# Nanobody swaps against ribosomal protein uL10

The target is large ribosomal subunit protein uL10 from *Zymomonas mobilis* subsp. *mobilis*.

Target sequence: MERAQKVELVAGLKSAFAEAGVIVVTRNLGLTVAQSTVLRSKMREAGASFKVAKNKLTRIAVEGTPQAPLSDLLTGPTAIATSADPVAAAKVAVEFAKTNKKLEIVGAVMGTTLLDIAGVQALAELPSLDELRGKIVGLISAPATKIAQTIQAPAGQLARVFGAYAAKDAA

Starting nanobody, numbered sequentially along the chain: QLQLVESGGGLVQAGGSMRLSCAASRNLDFAYHGWHRQAPGKQRELVAKIVDGTPDYADSVKGRFTISRDNTKNTVYLQMNSLKVEDTAVYYCAAIESLELRLYWGQGTQVTVSS

The two are predicted to dock like this:
């Protein structure tokens, strides 16, 4: 790769990392072309980008940035998934790895924080950002629920009704 | 900043019970609560989680472990019943707060199940 092409690739990575809410590092342990195509398609559907880049160039791209901890993850044949949504790239990678052991999740960076595979798996369990916002609004609206709780009704029947609504609101 | 502190670990005989606690230093709205464990020579694995108030469990612990949250104490619990030697591990709590989606880990607590 000529120096001009390396400079352009690094600039592209820097631009992608500046816009990323999360940067997920994976390894390809033997995915077929068909499997890789599916993975890229699922990333695209979720608003994420999936790129293979040399570790040396990726290290250059994060040097001097808040994402510098990413360099600790760049061992072996890695590929980088990014998304502005801090959950999207992680969800696709984790779900794909459940059904295909040839994709290894190495870790991620979110802001300045380095996540190991357990952290990436935890992040992938979250609902979308919009669903989280709806949950927060529902909790703020709970004054009506508090008033209902002060009513002297049979605890078993009322508690089961609120339990069902609380579980639905929390989901 | 937020700190998660695990407690309740220790030595227990097989078939016994133990309750782990994870206290948060601040009362934040959390999108995720989880208990993970790491046995010697193994990767950290999910044991139990609460997402949007709904608990779920790894197959290896279903029916034996219960995750719960006490909203009044900023504390998440893992009740472990019918403990087996293979449950021996360091147990870590994890939480993700809802607003900025920051992930927090506790320091871990050792659980040792003797035969």
């Amino acid at each position: 790769m000529e120096r001009a092409q390396k400079v352009e690739l690094v600039a592209g990575l820097k631009s992608a990392f500046a816009e990323a809410g999360v940067i997920v590092v994976t390894r390809n342990l033997g995915l077929t072309v068909a499997q890789s195509t599916v993975l890229r398609s699922k990333m695209r559907e979720a608003g994420a980008s999936f790129k293979v880049a040399k570790n040396k160039l990726t290290r250059i791209a994060v040097e001097g940035t808040p994402q510098a901890p990413l360099s600790d993850l760049l061992t072996g044949p890695t590929a980088i998934a990014t998304s502005a949504d801090p959950v999207a790239a992680a969800k696709v990678a984790v779900e794909f790895a459940k059904t295909n052991k040839k994709l290894e999740i190495v870790g991620a960076v979110m802001g300045t924080t380095l996540l190991d595979i357990a952290g990436v798996q935890a992040l992938a369990e979250l609902p979308s950002l919009d669903e989280l916002r709806g949950k927060i609004v529902g909790l703020i609206s709970a004054p009506a629920t508090k008033i209902a709780q002060t009513i002297q009704a049979p605890a078993g029947q009322l508690a089961r009704v609120f339990g069902a609504y609380a579980a639905k609101d929390a989901a | 900043q937020l700190q998660l502190v695990e407690s309740g670990g220790g030595l227990v005989q097989a078939g016994g019970s133990m309750r782990l606690s994870c206290a948060a230093s601040r009362n934040l709205d959390f999108a995720y609560h989880g208990w993970h464990r790491q046995a010697p020579g193994k990767q950290r694995e999910l044991v139990a989680k609460i997402v949007d108030g709904t608990p779920d469990y790894a197959d290896s612990v279903k029916g034996r472990f219960t995750i719960s949250r006490d909203n009044t104490k900023n504390t998440v619990y893992l009740q472990m019943n019918s403990l087996k030697v293979e449950d021996t591990a360091v147990y870590y709590c994890a939480a993700i707060e809802s607003l900025e989606l920051r992930l927090y880990w506790g320091q871990g607590t050792q659980v040792t199940v003797s035969s």

All structures and binding changes here are computed by a model, not measured.

## Asparagine in place of Val51

The starting binder, the first parent, has no reliable pose, so the contacts of its Val51 in CDR2 are unknown. If it acquires asparagine there, which way does binding move?

Result: Downward, the model predicts, and the parent stays. The pose remains uncertain, so no contact explains the loss.

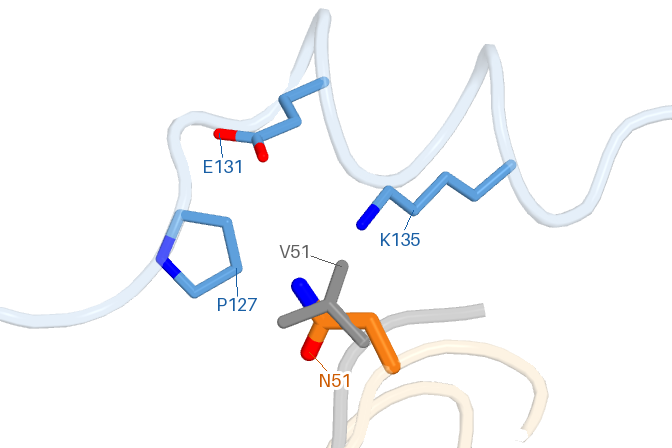
Asparagine in place of Val51, with the old side chain gray, the new one orange, and target Pro127, Glu131 and Lys135 blue. Only one of the repeated predictions is pictured each time, with dashes for its possible hydrogen bonds; a bond that most other predictions lack is treated as absent in the text.

## Aspartate in place of Phe30, tyrosine in place of Leu103

Neither Phe30 in CDR1 nor Leu103 in CDR3 has known contacts. Would this variant lose grip on the target?

Result: Yes, its predicted grip loosens, and both swaps are dropped. Without a trustworthy pose, the cause is unclear.

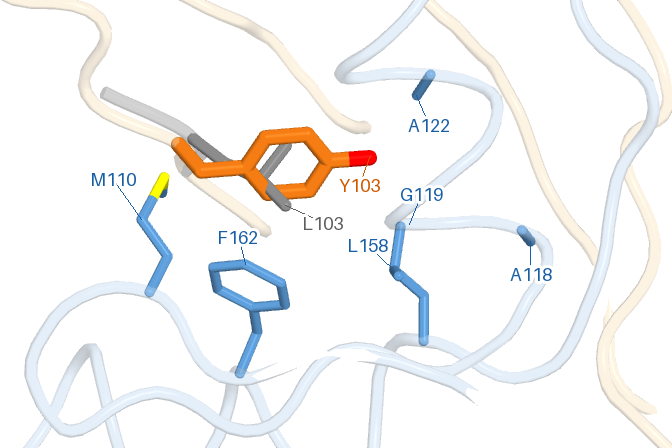
Tyrosine in place of Leu103, with target Met110, Ala118, Gly119 and Ala122.

## Tyrosine in place of Asp52

The binder's Asp52, in CDR2, also has no known partner. What would you expect tyrosine to do to binding strength, if anything?

Result: Strengthen it greatly, by prediction, and this variant becomes the parent. A credible pose emerges, with binder Tyr52 against target Pro127. Aromatic rings pack well on proline, which may help settle this particular design.

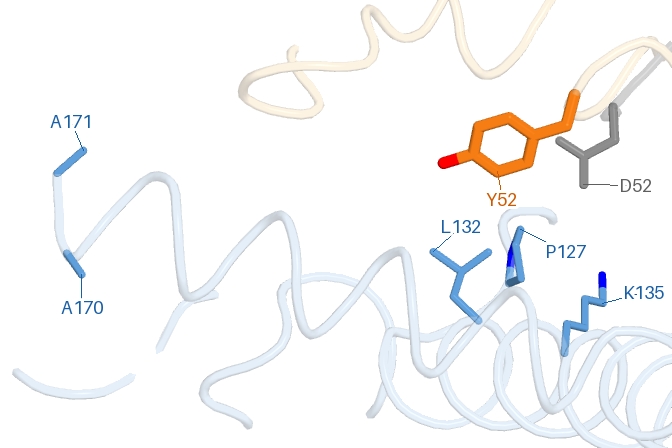
Tyrosine in place of Asp52, with target Pro127, Leu132 and Lys135.

## Leucine in place of Tyr52, alanine in place of Ser98

Binder Tyr52 rests on target Pro127, while Ser98 in CDR3 has no lasting contact. What is your verdict: tighter, looser or the same?

Result: Looser in the model, so the parent stays. The pose shifts: binder Leu52 meets target Leu132 and Lys135, and binder Ala98 meets target Tyr165. Packing on target Glu125 and Leu126 is lost elsewhere, perhaps outweighing these gains and a new salt bridge.

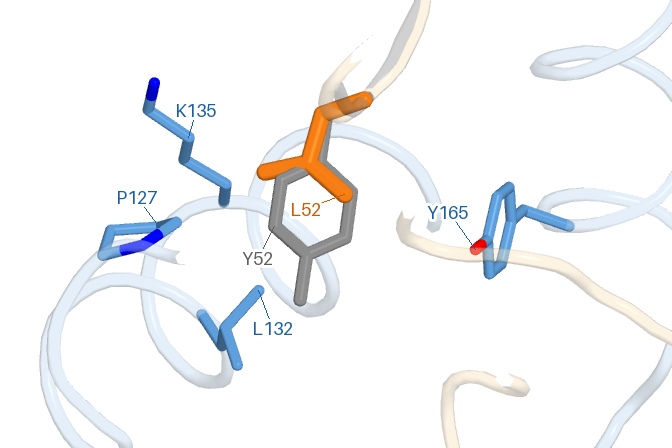
Leucine in place of Tyr52, with target Pro127, Leu132, Lys135 and Tyr165.

## Arginine in place of Thr54, tyrosines in place of Leu99 and Leu101, phenylalanine in place of Leu103

In CDR3, Leu101 touches target Pro86 and Leu126, and Leu103 touches target Leu115 and Gly119. Binder Thr54 and Leu99 lack steady partners. With all four swaps, which way does binding move?

Result: Slightly upward, by prediction, making this the parent. Binder Tyr101 adds packing on target Val87 and Pro127, with hydrogen bonds to the Pro127 backbone and Gln157. Binder Phe103 adds target Ala122, binder Tyr99 reaches target Gly156 and Ala159, and binder Arg54 stays free. The larger rings may cover more nonpolar surface, but no single swap can be credited.

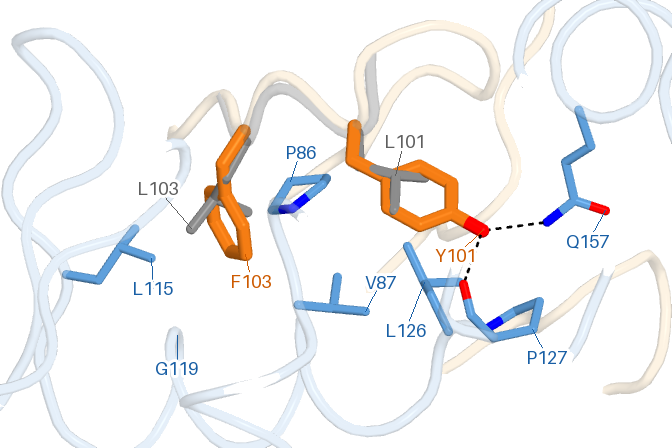
Tyrosine in place of Leu101 and phenylalanine in place of Leu103, with target Pro86, Val87, Leu115 and Pro127.

## Leucines in place of Tyr99 and Phe103

Binder Tyr99 lies on target Gly156 and Ala159, and binder Phe103 on target Leu115, Gly119 and Ala122. Would restoring both leucines cost grip?

Result: Yes, the modelled grip loosens, and the parent stays. Binder Leu99 has no stable contact, and Leu103 misses target Ala122. Reduced packing is a plausible cause, though the two effects are not separated.

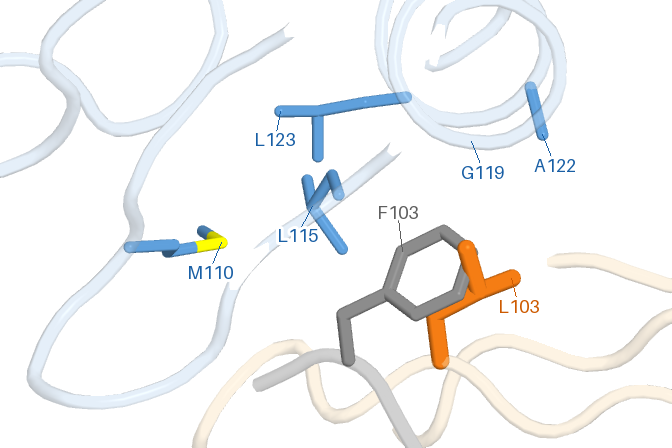
Leucine in place of Phe103, with target Leu115, Gly119 and Ala122.

## Glutamate in place of Tyr99, phenylalanine in place of Tyr101

Binder Tyr99 touches target Gly156 and Ala159. Binder Tyr101 sits against target Pro86, Val87, Leu126 and Pro127 and makes two hydrogen bonds. What should these swaps do to binding?

Result: Weaken it sharply, the model says, and neither is kept. No dependable pose remains. A charge near nonpolar surface, a ring stripped of its hydroxyl, or both could be responsible.

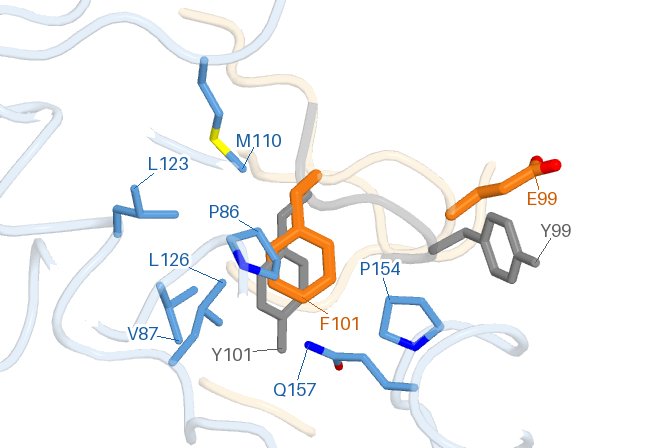
Glutamate in place of Tyr99 and phenylalanine in place of Tyr101, with target Pro86, Val87, Leu126 and Gln157.

## Aspartate in place of Tyr52, leucine in place of Phe103

Binder Tyr52 now touches target Pro127, Pro154 and Gln157, while binder Phe103 covers target Leu115, Gly119 and Ala122. Tighter, looser or the same?

Result: About the same in the prediction, so the parent stays. The pose shifts, binder Asp52 finds no steady partner, and Leu103 misses target Ala122. New packing, including binder Lys49 on target Glu125, may compensate. This parent apparently does not depend on its Tyr52.

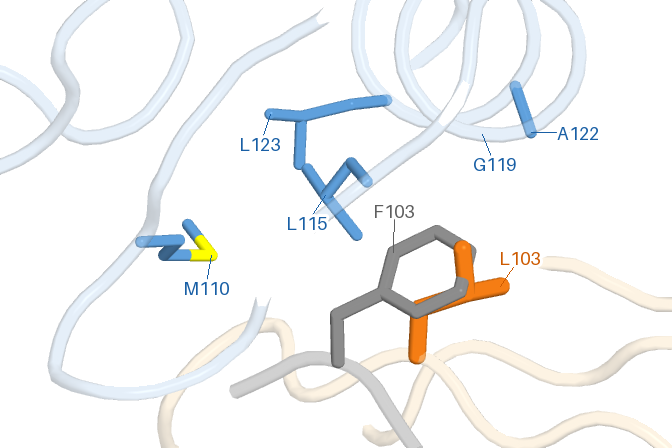
Leucine in place of Phe103, with target Met110, Leu115, Gly119 and Ala122.

## Leucines in place of Tyr52 and Phe103, aspartate in place of Tyr99, arginine in place of Tyr101

These four binder rings together cover target residues including Pro86, Leu115, Pro127 and Ala159. If all are replaced, where does binding go?

Result: Far downward, by prediction, and the variant is dropped. In a shifted pose, binder Leu52 and Asp99 change partners, and Leu103 keeps only target Gly119. Binder Arg101 retains the hydrogen bond to the target's Pro127 backbone but lies near target Arg160, so charge repulsion may contribute.

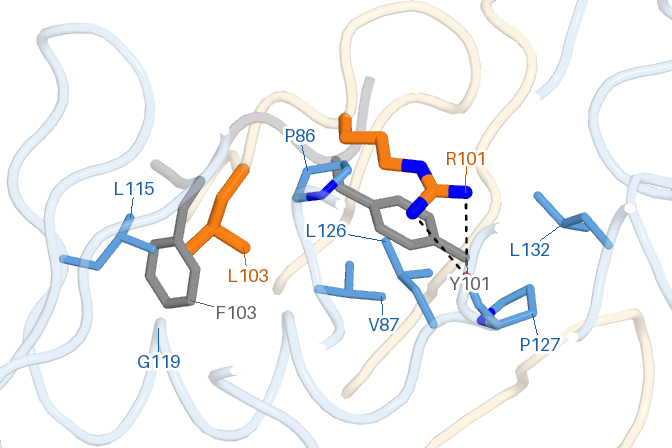
Arginine in place of Tyr101 and leucine in place of Phe103, with target Pro86, Gly119, Leu126 and Pro127.

## Leucine in place of Tyr52, proline in place of Glu100

Binder Tyr52 contacts target Pro127, Pro154 and Gln157, while Glu100 in CDR3 only grazes target Pro86 and Met110. Would this variant lose grip?

Result: No, its predicted grip tightens, and it becomes the parent. Binder Leu52 keeps target Pro127, and Pro100 brushes target Pro86. Elsewhere, binder Asp29, Val51 and Tyr99 gain target Arg160, Glu125 and Ala164, respectively. Proline may stiffen CDR3 in a useful shape, but its effect is not isolated.

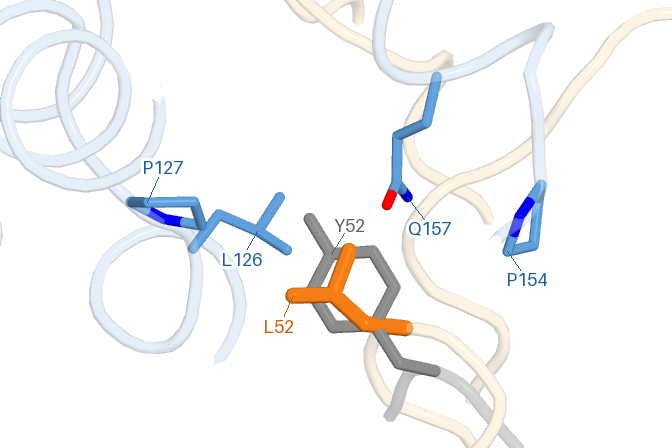
Leucine in place of Tyr52, with target Leu126, Pro127, Pro154 and Gln157.

## Serine in place of Leu28, leucines in place of Tyr101 and Phe103, proline in place of Arg102

Binder Leu28 has no regular partner, and Arg102 skims target Met110. Binder Tyr101 holds target Pro86, Val87, Leu126 and Pro127, while binder Phe103 covers target Leu115, Gly119 and Ala122. Is the variant tighter, looser or the same?

Result: Much looser, as modelled, so the parent stays. The pose moves, binder Leu101 lacks the hydrogen bond to target Pro127, and binder Arg44 loses its salt bridge to target Asp116. A second proline may distort CDR3, though any of the swaps could contribute.

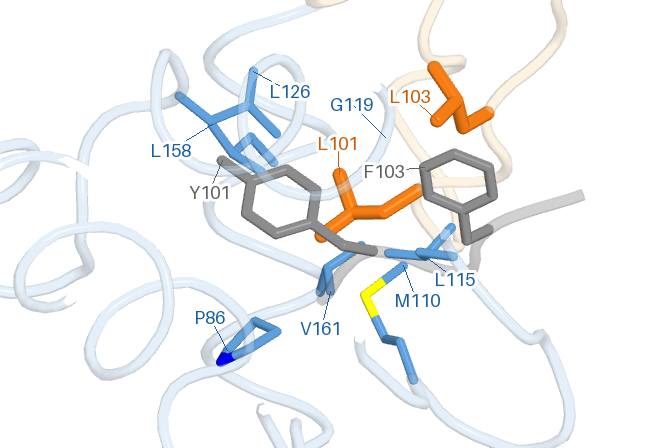
Leucines in place of Tyr101 and Phe103, with target Pro86, Met110, Leu115 and Leu126.

## Serine in place of Leu28, isoleucine in place of Pro55

Neither Leu28 in CDR1 nor Pro55 in CDR2 consistently touches the target. What, if anything, would you expect to happen to binding?

Result: It is predicted to strengthen, and this variant becomes the parent. Neither new residue makes steady contact, and binder Asp29 leaves target Arg160, so the contacts do not explain the gain.

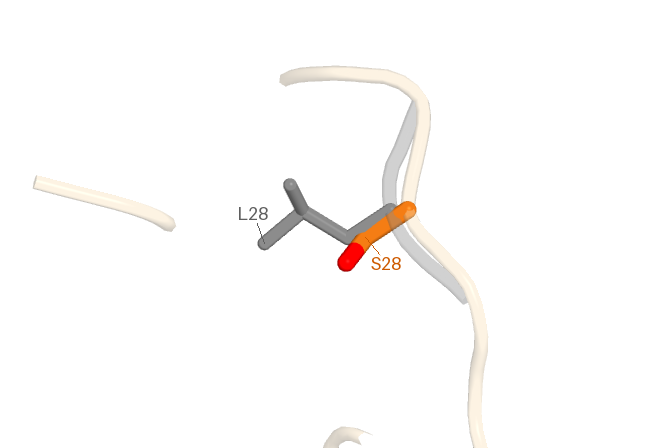
Serine in place of Leu28, with no target residue near enough to draw.

## Phenylalanine in place of Tyr101, leucine in place of Phe103

Both binder rings pack as before. Tyr101 hydrogen-bonds to the target's Pro127 backbone, and the backbone of Phe103 now bonds to target Thr113. Which way do these swaps move binding?

Result: Steeply downward in the model, and the parent stays. The pose becomes unreliable. One possibility is that a rigid ring at binder position 101 fits poorly without a hydroxyl to anchor it.

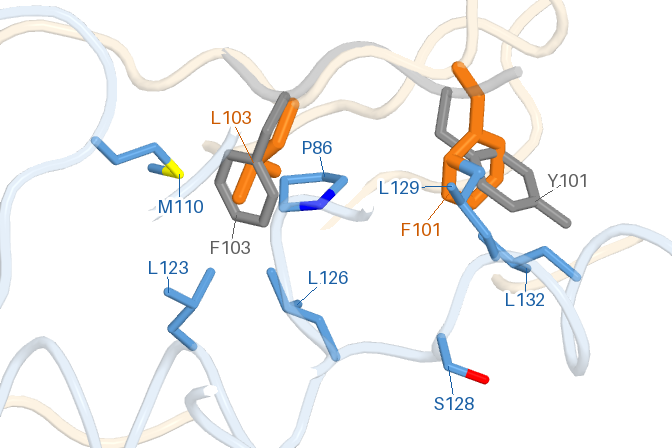
Phenylalanine in place of Tyr101 and leucine in place of Phe103, with target Pro86, Met110, Leu123 and Leu126.

## Tryptophan in place of Tyr32

Tyr32 in CDR1 lies against target Ala122 and Leu126. Would a larger ring cost grip?

Result: No, the computed grip stays about the same, and the swap is not kept. Binder Trp32 retains both contacts and hydrogen-bonds to target Glu125. Contacts lost by binder Val51 and Phe103 may cancel that gain.

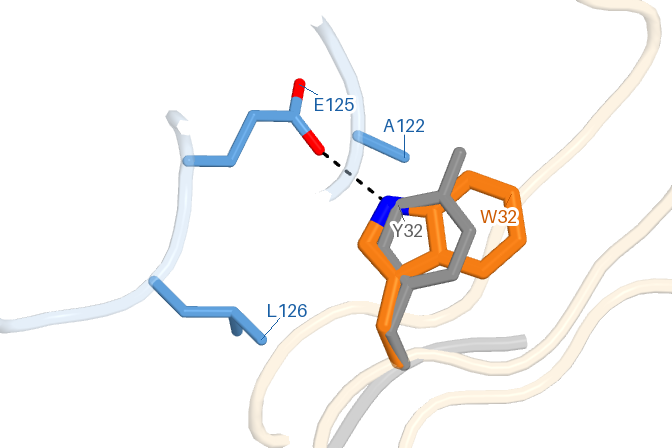
Tryptophan in place of Tyr32, with target Ala122, Glu125 and Leu126.

## Methionine in place of Tyr32

The parent's Tyr32 still spans target Ala122 and Leu126. What would you expect methionine to do to binding?

Result: Weaken it, by prediction, so tyrosine stays. Binder Met32 reaches only target Ala122, and the salt bridge from binder Arg44 to target Asp116 disappears. A flexible chain probably supports this patch less well than a broad ring.

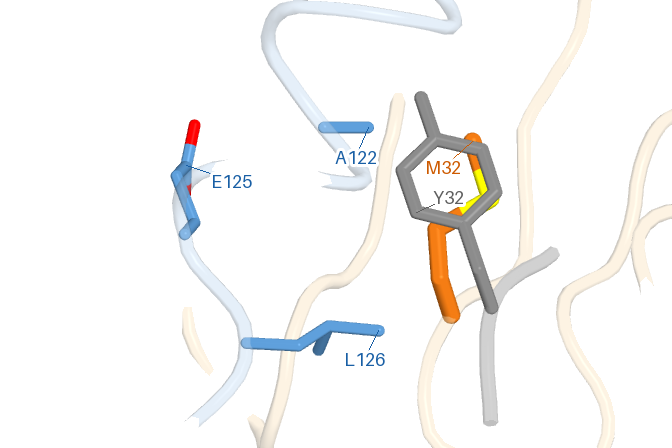
Methionine in place of Tyr32, with target Ala122, Glu125 and Leu126.

## Isoleucine in place of Val51

Binder Val51 leans on target Glu125. What is your verdict on isoleucine: tighter, looser or the same?

Result: Essentially the same in the model, and the parent stays. Binder Ile51 keeps that contact and, along with Leu52, gains target Leu126, while binder Ala31 and Tyr32 lose it. Packing seems merely redistributed.

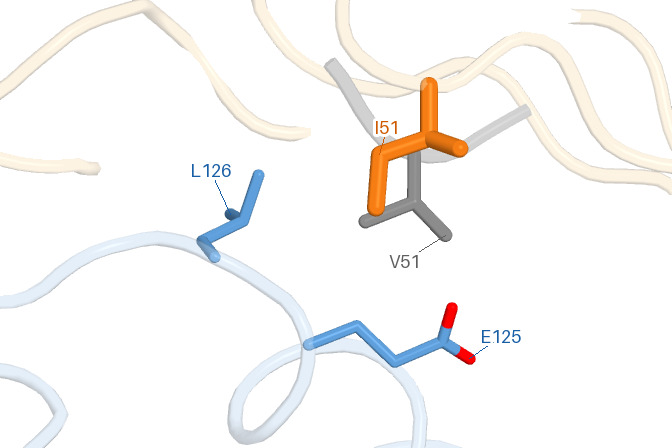
Isoleucine in place of Val51, with target Glu125 and Leu126.

## Isoleucine in place of Tyr101, leucine in place of Phe103

Binder Tyr101 engages target Pro86, Val87, Leu126 and Pro127, and binder Phe103 engages target Thr113, Leu115, Gly119 and Ala122. With both replaced, where does binding go?

Result: Probably nowhere; the prediction is about flat, and the parent stays. Binder Ile101 packs against target Pro86, Met110 and Arg160 without the hydrogen bond, and binder Leu103 keeps only target Gly119. A new bond from binder Asp29 to the target's Gly156 backbone may compensate. This variant differs from the Phe101 and Leu103 variant only at position 101, so the model strongly prefers isoleucine to phenylalanine there.

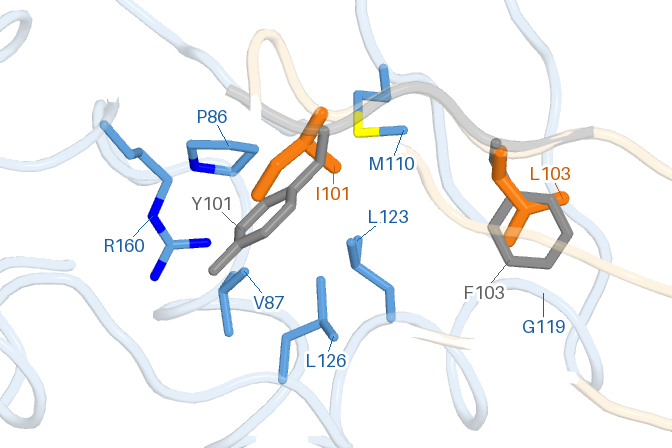
Isoleucine in place of Tyr101 and leucine in place of Phe103, with target Pro86, Met110, Gly119 and Arg160.

## What this target wants from a binder

The best design is the parent formed by serine in place of Leu28 and isoleucine in place of Pro55. It also carries Leu52, Arg54, Tyr99, Pro100, Tyr101 and Phe103. Its interface is modelled with confidence, and it is predicted to bind far better than the start.

Final sequence: QLQLVESGGGLVQAGGSMRLSCAASRNSDFAYHGWHRQAPGKQRELVAKIVLGRIDYADSVKGRFTISRDNTKNTVYLQMNSLKVEDTAVYYCAAIESYPYRFYWGQGTQVTVSS

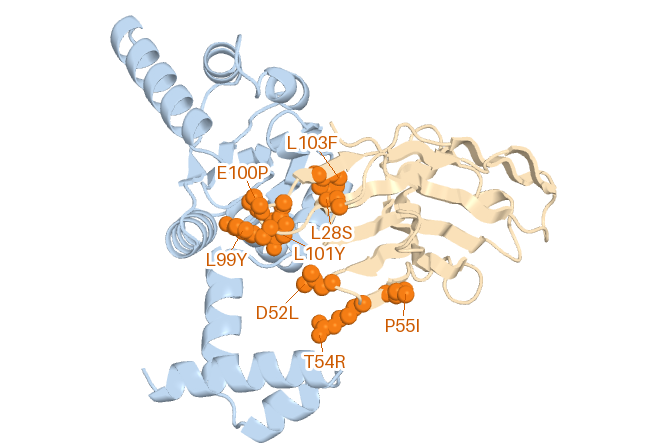
The final complex, with the target pale blue, the binder pale orange and side chains that differ from the start as orange spheres.

The predictions favor a largely nonpolar interface carried by CDR3. Binder Tyr99 ends up on target Pro86, Leu129 and Leu132, and binder Ile96 on target Ala122, Leu123 and Leu126. Binder Tyr101 bridges the target loops bearing Pro86 and Pro127, although isoleucine is tolerated alongside Leu103. Binder Phe103 covers target Leu115 and the helix at Gly119 and Ala122. Leucine there appears in two neutral variants, so that ring seems dispensable.

Around this core, the model favors an aromatic residue at binder position 32 and accepts valine or isoleucine at 51. Tyrosine or leucine at 52 can cover target Pro127, with a benefit that depends on the other residues. Binder Arg44 and Lys49 form salt bridges with target Asp116 and Glu125, respectively, though no swap tests them. Ser28 with Ile55, and Pro100 with Leu52, are favored as pairs.

The predictions argue most directly against phenylalanine at binder position 101, methionine at 32 and, in the starting design, asparagine at 51. Acidic residues at 99, arginine at 101 and proline at 102 also call for caution, although their large predicted losses all come in combination with other swaps.